# Side-chain swaps in a minibinder against a putative lactoylglutathione lyase relative

The target was a putative enzyme related to lactoylglutathione lyase, from Actinomycetes.

Target sequence: MSRADSGTGGVQREVREGIVPKVTNLVIDCADLEVMAAFWGGLLGMKATDVSEDWLDLEPLGGNGPCLSFQRVPEGKTKKNRIHLDLGVPDVEAAGKRAESLGATPASPPMGDPSAPFRVWRDPEGNEFCLCTQT

Starting binder sequence: SRFLDFRPDGGFNLFVRLELSDGVSDEEYEEILQKFLDVVDEFEKDDDISLNEFIRALMAAFS

Predicted structure:
């Protein structure tokens, strides 16, 4: 019996550096990968990568962050998403006009402090996201 | 690689995927999973979840 060799097997330890999990994908289920890639890629200034029949990534957010990714699914959107994405922009009105030109529709009036408003929009498949004043 | 997914409505529409490093032991996985589930439990109560706030809470839990 070599208790010393296995003595660390049941000891609880803090998460070590290098084993910390990483958020790699923010995934949106969708019906049409091309429509979604065109909208979100256009809005974020990112090109599609890793394209397949039922999966598409955009370039990593901020160069090394998670990818905004799309998974083609057979079911349609039937209800409001409980998770929403917030996008910080210097000018919510100008960003909204750009989003609309790419295919977004407004989901709310401008809200919040008039000097730093935010507004909810829907992407071409009806997913809600927020354009928020960044500081 | 092993993944942890947060799907507040059972996998509808938008979800967050978290990838674990290669070589994570079963014991380390259980610790990571418990921290992940604690954050999920906090946010699953909300009718409307800010993705940015959820990610921030996750990263704080693992720091």
């Amino acid at each position: 019996m070599s208790r010393a060799d296995s003595g660390t097997g049941g000891v609880q330890r803090e998460v070590r550096e290098g084993i910390v999990p990483k958020v790699t994908n923010l995934v949106i289920d969708c019906a049409d990968l091309e429509v979604m890639a065109a909208f979100w890629g256009g809005l974020l200034g990112m090109k599609a990568t890793d394209v397949s029949e039922d999966w598409l990534d955009l370039e990593p957010l901020g160069g090394n962050g998670p990818c905004l990714s799309f998974q083609r699914v057979p079911e349609g959107k039937t209800k409001k998403n409980r998770i929403h994405l917030d996008l910080g922009v210097p000018d919510v009105e100008a960003a909204g006009k750009r989003a609309e030109s790419l295919g977004a529709t407004p989901a709310s009036p401008p809200m919040g402090d008039p000097s730093a408003p935010f507004r909810v929009w829907r992407d071409p498949e009806g997913n809600e996201f927020c354009l928020c004043t960044q500081t | 690689s092993r993944f942890l997914d947060f799907r507040p409505d059972g996998g509808f529409n938008l979800f967050v995927r978290l990838e674990l490093s290669d070589g994570v032991s079963d014991e380390e996985y259980e610790e990571i999973l418990q921290k992940f589930l604690d954050v999920v439990d906090e946010f699953e109560k909300d009718d409307d979840i800010s993705l940015n706030e959820f990610i921030r809470a996750l990263m704080a839990a693992f720091s």

All structures and outcomes below were predicted by a structural model and, though plausible, have not been verified by experiment.

## Trial 1: G11S

G11S, in a binder loop, was predicted to be harmless but no improvement, so the starting design remained the running best. The glycine had no steady partner, whereas serine rested against target E75, and neighboring binder F12 reached target V73, E75 and G76. Binder L20 meanwhile left target P21.

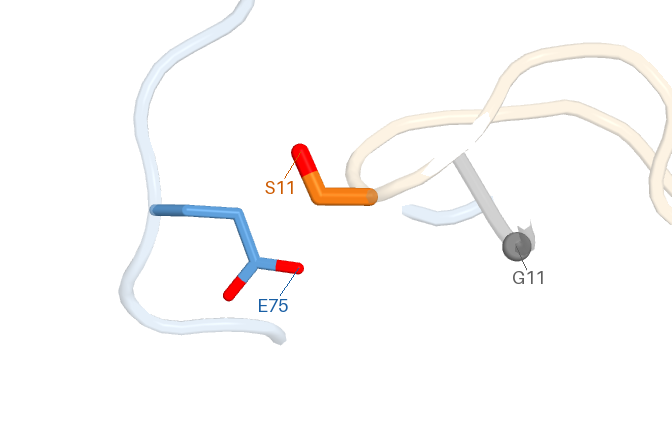
G11S near target E75, with the old binder laid onto the new pose, the old residue in gray, the new in orange and the target's in blue. In every panel, a dashed line is a polar contact in that particular model; the description keeps to bonds found in a majority of the models.

## Trial 2: I49L

The loop swap I49L scored below the running best and was dropped. Isoleucine had packed against target R82 and I83 while its backbone hydrogen-bonded to those of R82 and H84. The leucine variant could not be placed reliably, so a need for isoleucine's branching close to the backbone was only a possibility.

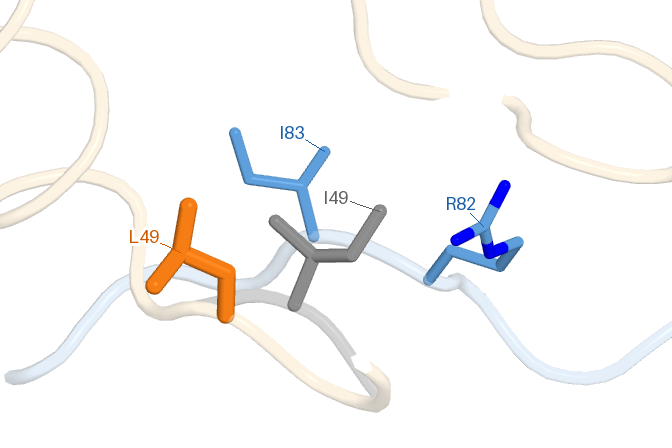
I49L beside target R82 and I83.

## Trial 3: R17Q+S21I

R17Q+S21I, in the binder's second strand and the following loop, scored about level with the running best and was not kept. Binder R17 had paired with the backbone of target T24 and N25, and S21 had hydrogen-bonded to the backbone of target G18. In a shifted pose, glutamine only grazed target K22 and T24, and isoleucine target V20. The contacts did not explain why these losses cost so little.

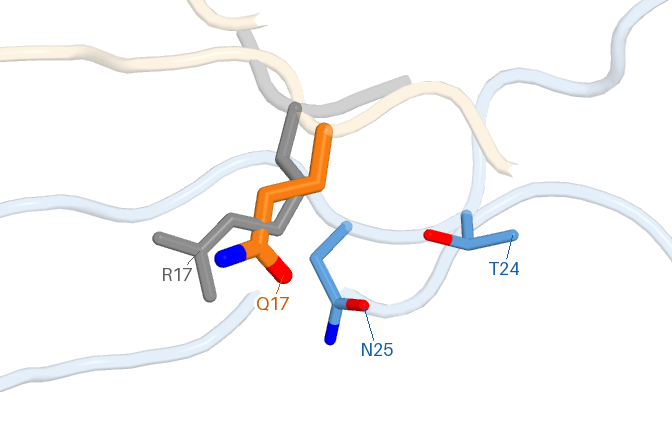
R17Q with target T24 and N25.

## Trial 4: V24Y

The calculation was indifferent to the loop swap V24Y, which was set aside. Valine had scarcely reached target I19; the larger tyrosine lay against it, and binder F12 picked up target E75. Extra contact alone did not make a better design.

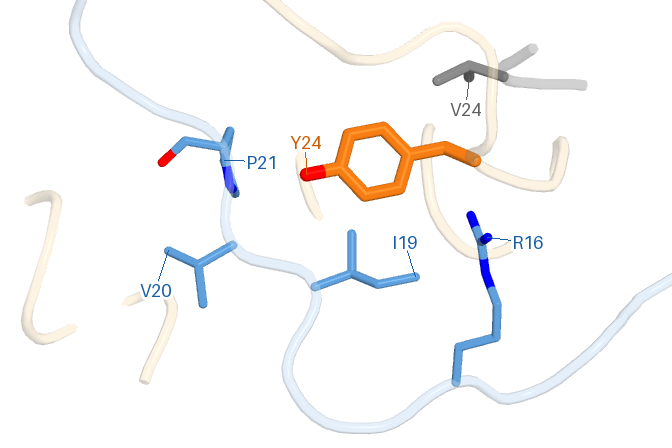
V24Y near target R16, I19, V20 and P21.

## Trial 5: L18Y

L18Y, in the second strand, was predicted to be harmful and was discarded. Leucine had nestled against target P21, K22 and V23, while tyrosine yielded no dependable pose. A bulky ring with a polar tip may have fitted this largely nonpolar patch poorly.

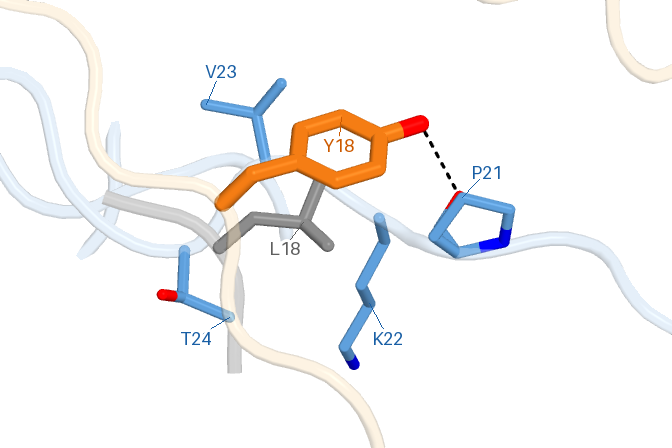
L18Y alongside target P21, K22, V23 and T24.

## Trial 6: L51A

L51A, in the second helix, was expected to enhance affinity greatly and became the running best. Leucine had packed against target L26, I83 and L85. Alanine kept L26 and I83, along with the backbone hydrogen bond to target H84. Binder L14 replaced V16 against target L26, binder I55 reached target V23, and binder F12 met target E75, although binder L20 left target P21. The smaller side chain plausibly let helix and strand settle more comfortably onto this hydrophobic surface.

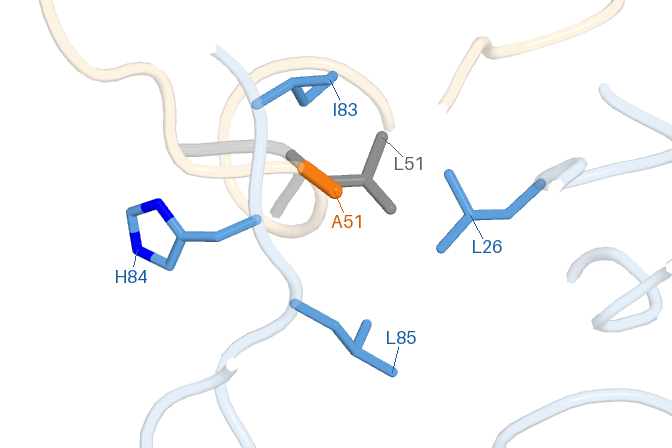
L51A among target L26, I83, H84 and L85.

## Trial 7: R17L

Made on the L51A design, the strand swap R17L was disfavored by the calculation and was not retained. Leucine still touched target N25, as arginine had, but the backbone pairing with target T24 and N25 disappeared. Binder I55 and M59 also lost target P66 and V23, respectively. Since glutamine had been tolerated without that pairing in R17Q+S21I, a preference for a long polar side chain seemed possible.

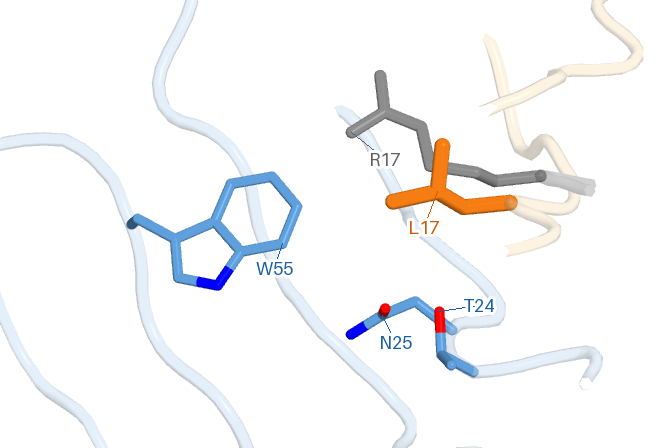
R17L next to target T24, N25 and W55.

## Trial 8: E28V+I55W

E28V+I55W, with a swap in each helix, was predicted to destabilize the complex severely and was rejected. Valine preserved glutamate's contact with target I19 but could not replace its salt bridge to target R16. Tryptophan kept isoleucine's contact with target P66 but traded V23 for T24 and G65. Binder L58 also lost target V23, and binder D9 lost target K79. The missing charge, the added bulk or both could have been responsible.

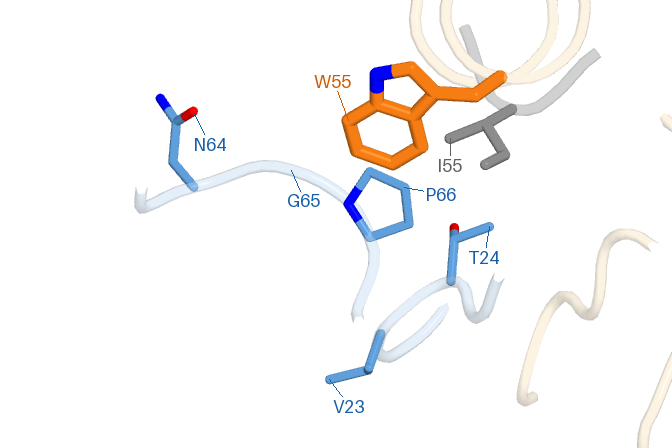
I55W with target V23, T24, N64, G65 and P66.

## Trial 9: F6V

With F6V in its first strand, the binder scored far below the running best, which stood. Phenylalanine had leaned on target I83, whereas valine found no lasting partner. Nearby, binder P8 lost target R82, and binder D9 left target K79 while gaining a salt bridge to R82. Valine was probably too short to cover I83, and new backbone hydrogen bonds elsewhere did not compensate.

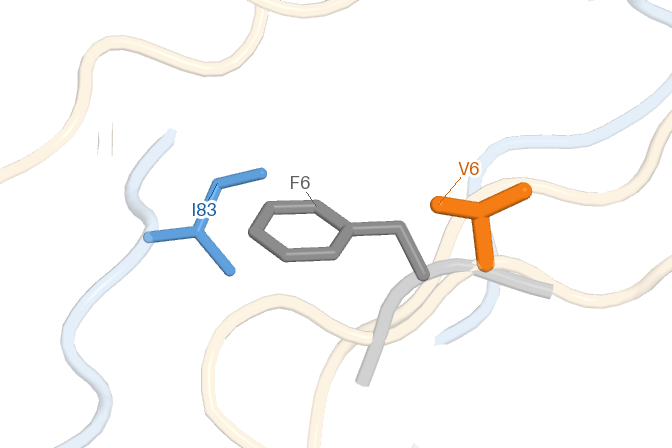
F6V and target I83.

## Trial 10: L58D

The calculation strongly disfavored L58D, in the second helix, and it went no further. Leucine had packed against target V23; with aspartate, the binder's placement was uncertain. The cost of burying a charge against a nonpolar side chain was a likely reason.

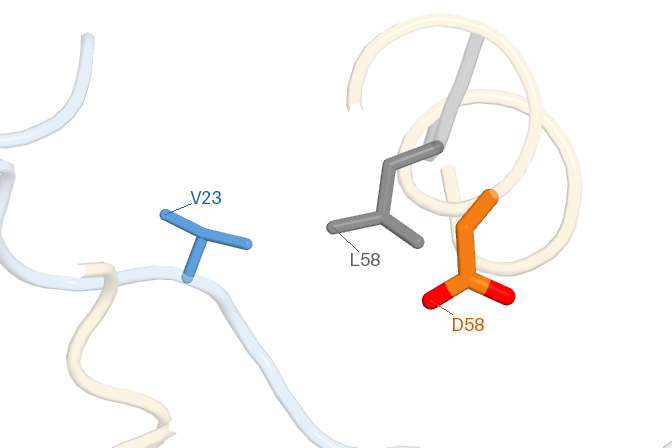
L58D opposite target V23.

## Trial 11: E42G

E42G, in the first helix, was expected to leave affinity about unchanged and was not carried forward. Neither glutamate nor glycine engaged the target steadily. Packing of binder I49 against target R82, and of binder A51 against target I83, lapsed without evident cost.

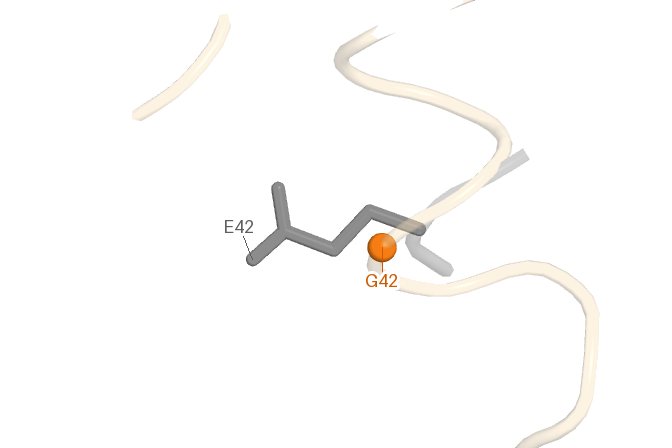
E42G, with no target residue close enough to draw.

## Trial 12: G10I

The loop swap G10I was predicted to be helpful and joined L51A in the running best. Neither residue made steady contact with the target, so the benefit appeared indirect. Binder D9 gained a salt bridge to target K79 and binder L14 reached target N81, while binder F12 and A51 lost target E75 and I83, respectively. Replacing flexible glycine may have restricted the loop to a more suitable shape.

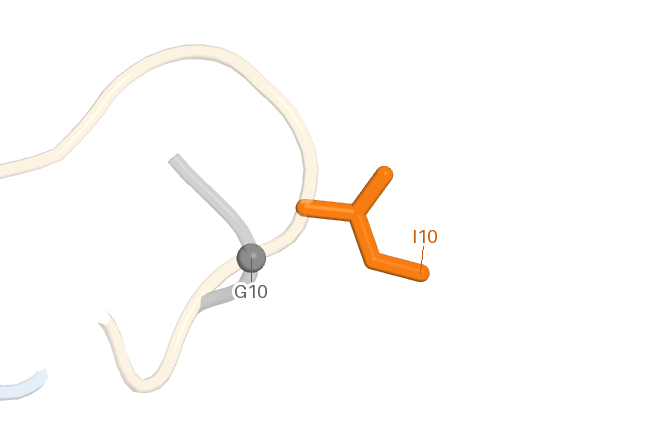
G10I, with no target residue within drawing range.

## Trial 13: F15V

F15V, in the second strand, was expected to reduce affinity sharply and was dropped. Like phenylalanine, valine packed against target V27 and paired with its backbone. The differences lay elsewhere: binder F6, P8 and D9 lost packing against target I83, R82 and K79, respectively, and binder I10 and F12 moved onto those residues. The ring may have helped hold the preceding loop in position.

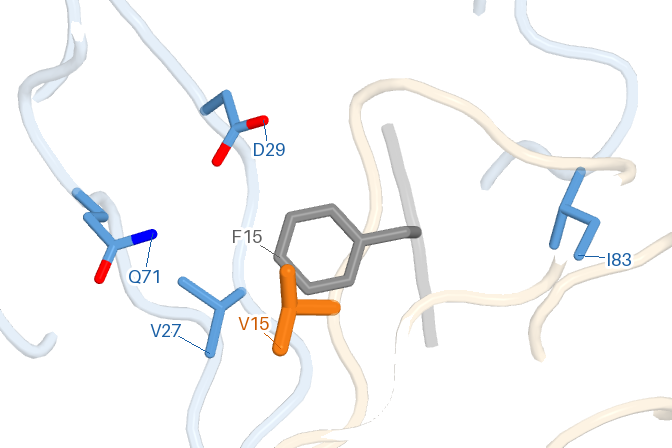
F15V amid target V27, D29, Q71 and I83.

## Trial 14: F15K+V24Y

The strand and loop swaps F15K+V24Y scored far below the running best and were abandoned. Lysine retained phenylalanine's packing and backbone bond with target V27. Where valine had only brushed target I19, tyrosine packed against target I19 and V11 and paired with the V11 backbone. The pose shifted, and binder L20 regained target P21. V24Y alone had been neutral on an earlier design, which pointed toward F15K without isolating it.

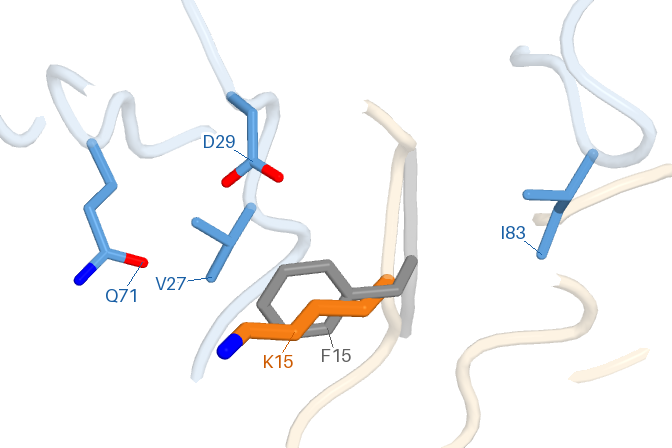
F15K near target V27, D29, Q71 and I83.

## Trial 15: D9T+F15M

D9T+F15M, in a loop and the second strand, was predicted to destabilize the complex and was not kept. Threonine gave up aspartate's contacts with target K79 and R82, including the K79 salt bridge, while methionine preserved those with target V27. Binder G11 and N13 found new partners, but binder F12 left target D29, V73 and G76. Removing an acid beside basic residues and removing the ring were both plausible causes.

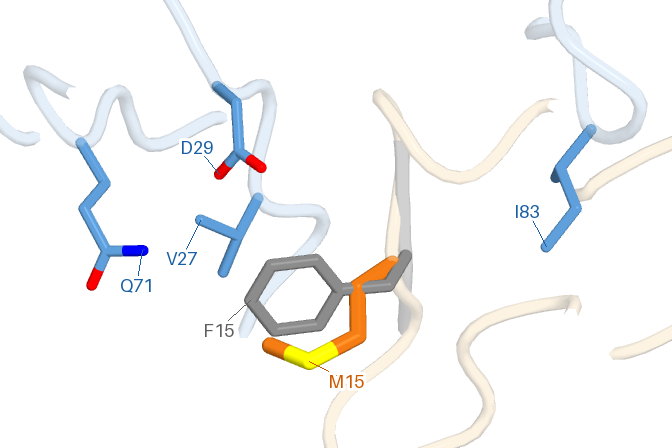
F15M with target V27, D29, Q71 and I83.

## Trial 16: R17M+L18A

The adjacent strand swaps R17M+L18A were predicted to be very harmful, leaving the running best in place. Methionine maintained arginine's backbone pairing and added packing against target V27 and W55. Alanine, however, merely skimmed target P21, K22 and V23, which leucine had covered, and binder F6, P8 and D9 lost packing too. The shortened side chain at position 18 was a reasonable suspect, though it was not tested alone.

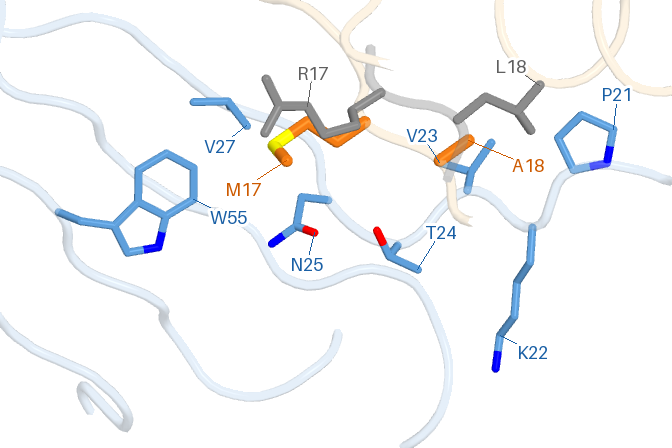
R17M+L18A along target P21 through N25, with V27 and W55.

## Trial 17: L14I+S21P

L14I+S21P, in the second strand and the following loop, scored above the running best and replaced it. Isoleucine kept leucine's partners, target L26, I28, N81 and I83. Serine had only lightly touched target G18, I19 and V20, whereas proline packed against target I19, V20 and P21. Binder D9 lost its packing against target K79. Proline's rigid, nonpolar ring and isoleucine's preference for strands could each have contributed.

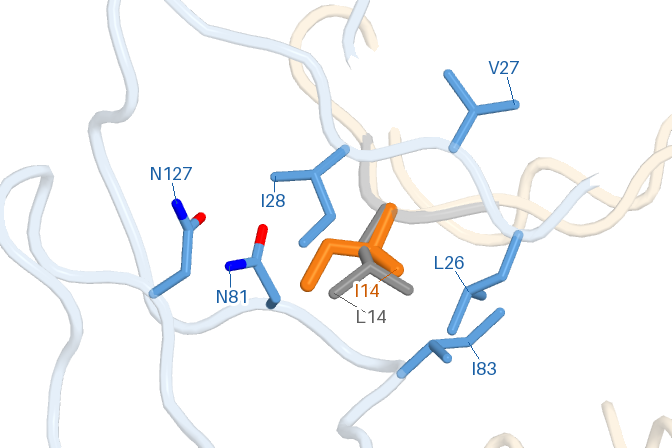
L14I among target L26, V27, I28, N81, I83 and N127.

## Trial 18: D22G

The calculation neither favored nor disfavored the loop swap D22G, and it was not adopted. Neither aspartate nor glycine had a steady target partner, and the other contacts were unchanged.

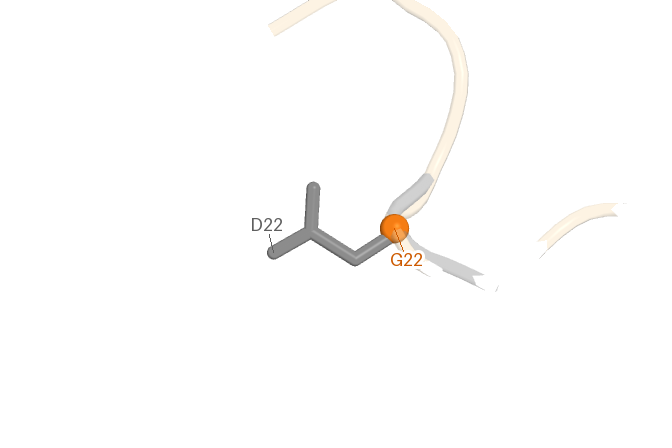
D22G, with no target residue near enough to show.

## Trial 19: L18A+N52Q

L18A+N52Q, in the second strand and second helix, was expected to reduce affinity greatly and was rejected. Alanine retained target V23 but lost P21 and K22. Glutamine preserved asparagine's packing and hydrogen bond with target D86 and added L85. The pose shifted, and binder F12 moved onto target R82 and I83 as binder F6, P8 and D9 lost contacts there. This echoed the other pair containing L18A, suggesting that the leucine mattered, although N52Q could not be cleared.

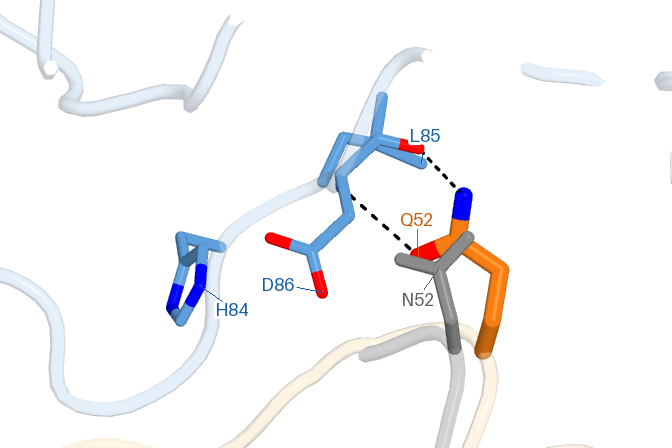
N52Q beside target H84, L85 and D86.

## The final design: G10I+L14I+S21P+L51A

The overall best design carried G10I+L14I+S21P+L51A. It scored far above the start, and its interface was predicted with confidence.

Final binder sequence: SRFLDFRPDIGFNIFVRLELPDGVSDEEYEEILQKFLDVVDEFEKDDDISANEFIRALMAAFS

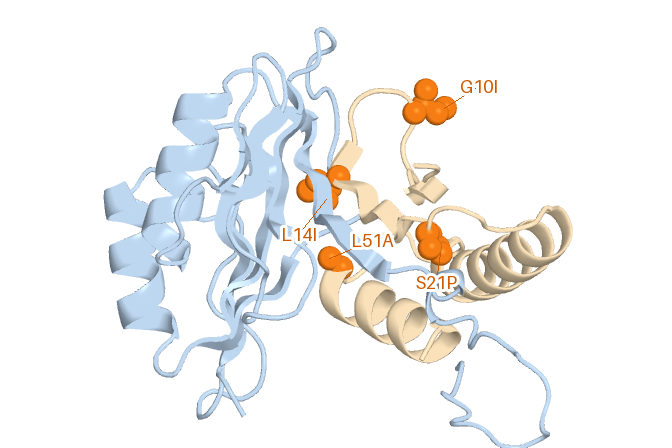
The whole final complex, with the target in pale blue, the binder in pale orange and the side chains that differ from the start as orange spheres.

## What this target wants from a binder

The predictions favored a binder strand, positions 13 to 19, paired backbone to backbone with the target between K22 and D29. Along it, they preferred a branched hydrophobic residue at 14, phenylalanine at 15 against target V27, a long polar side chain at 17, and leucine at 18 over target P21 to V23. Proline suited binder position 21, at least together with isoleucine at 14.

Around target R82 to H84, the favored designs offered an aromatic ring at binder position 6, aspartate at 9 and isoleucine at 49, with isoleucine at 10 apparently helping indirectly. In the second helix, the largest gain came from a small alanine at 51, facing target L26, while nonpolar binder I55, L58 and M59 covered target V23. Binder E28 supplied an acidic partner for target R16.

The predictions argued against replacing binder F6, F15 or L18, putting leucine at 17 or 49, placing an acid at 58, or combining a bulky residue at 55 with loss of the acid at 28. The swaps tried alone at binder positions 11, 22, 24 and 42 made little difference, even when they added contacts.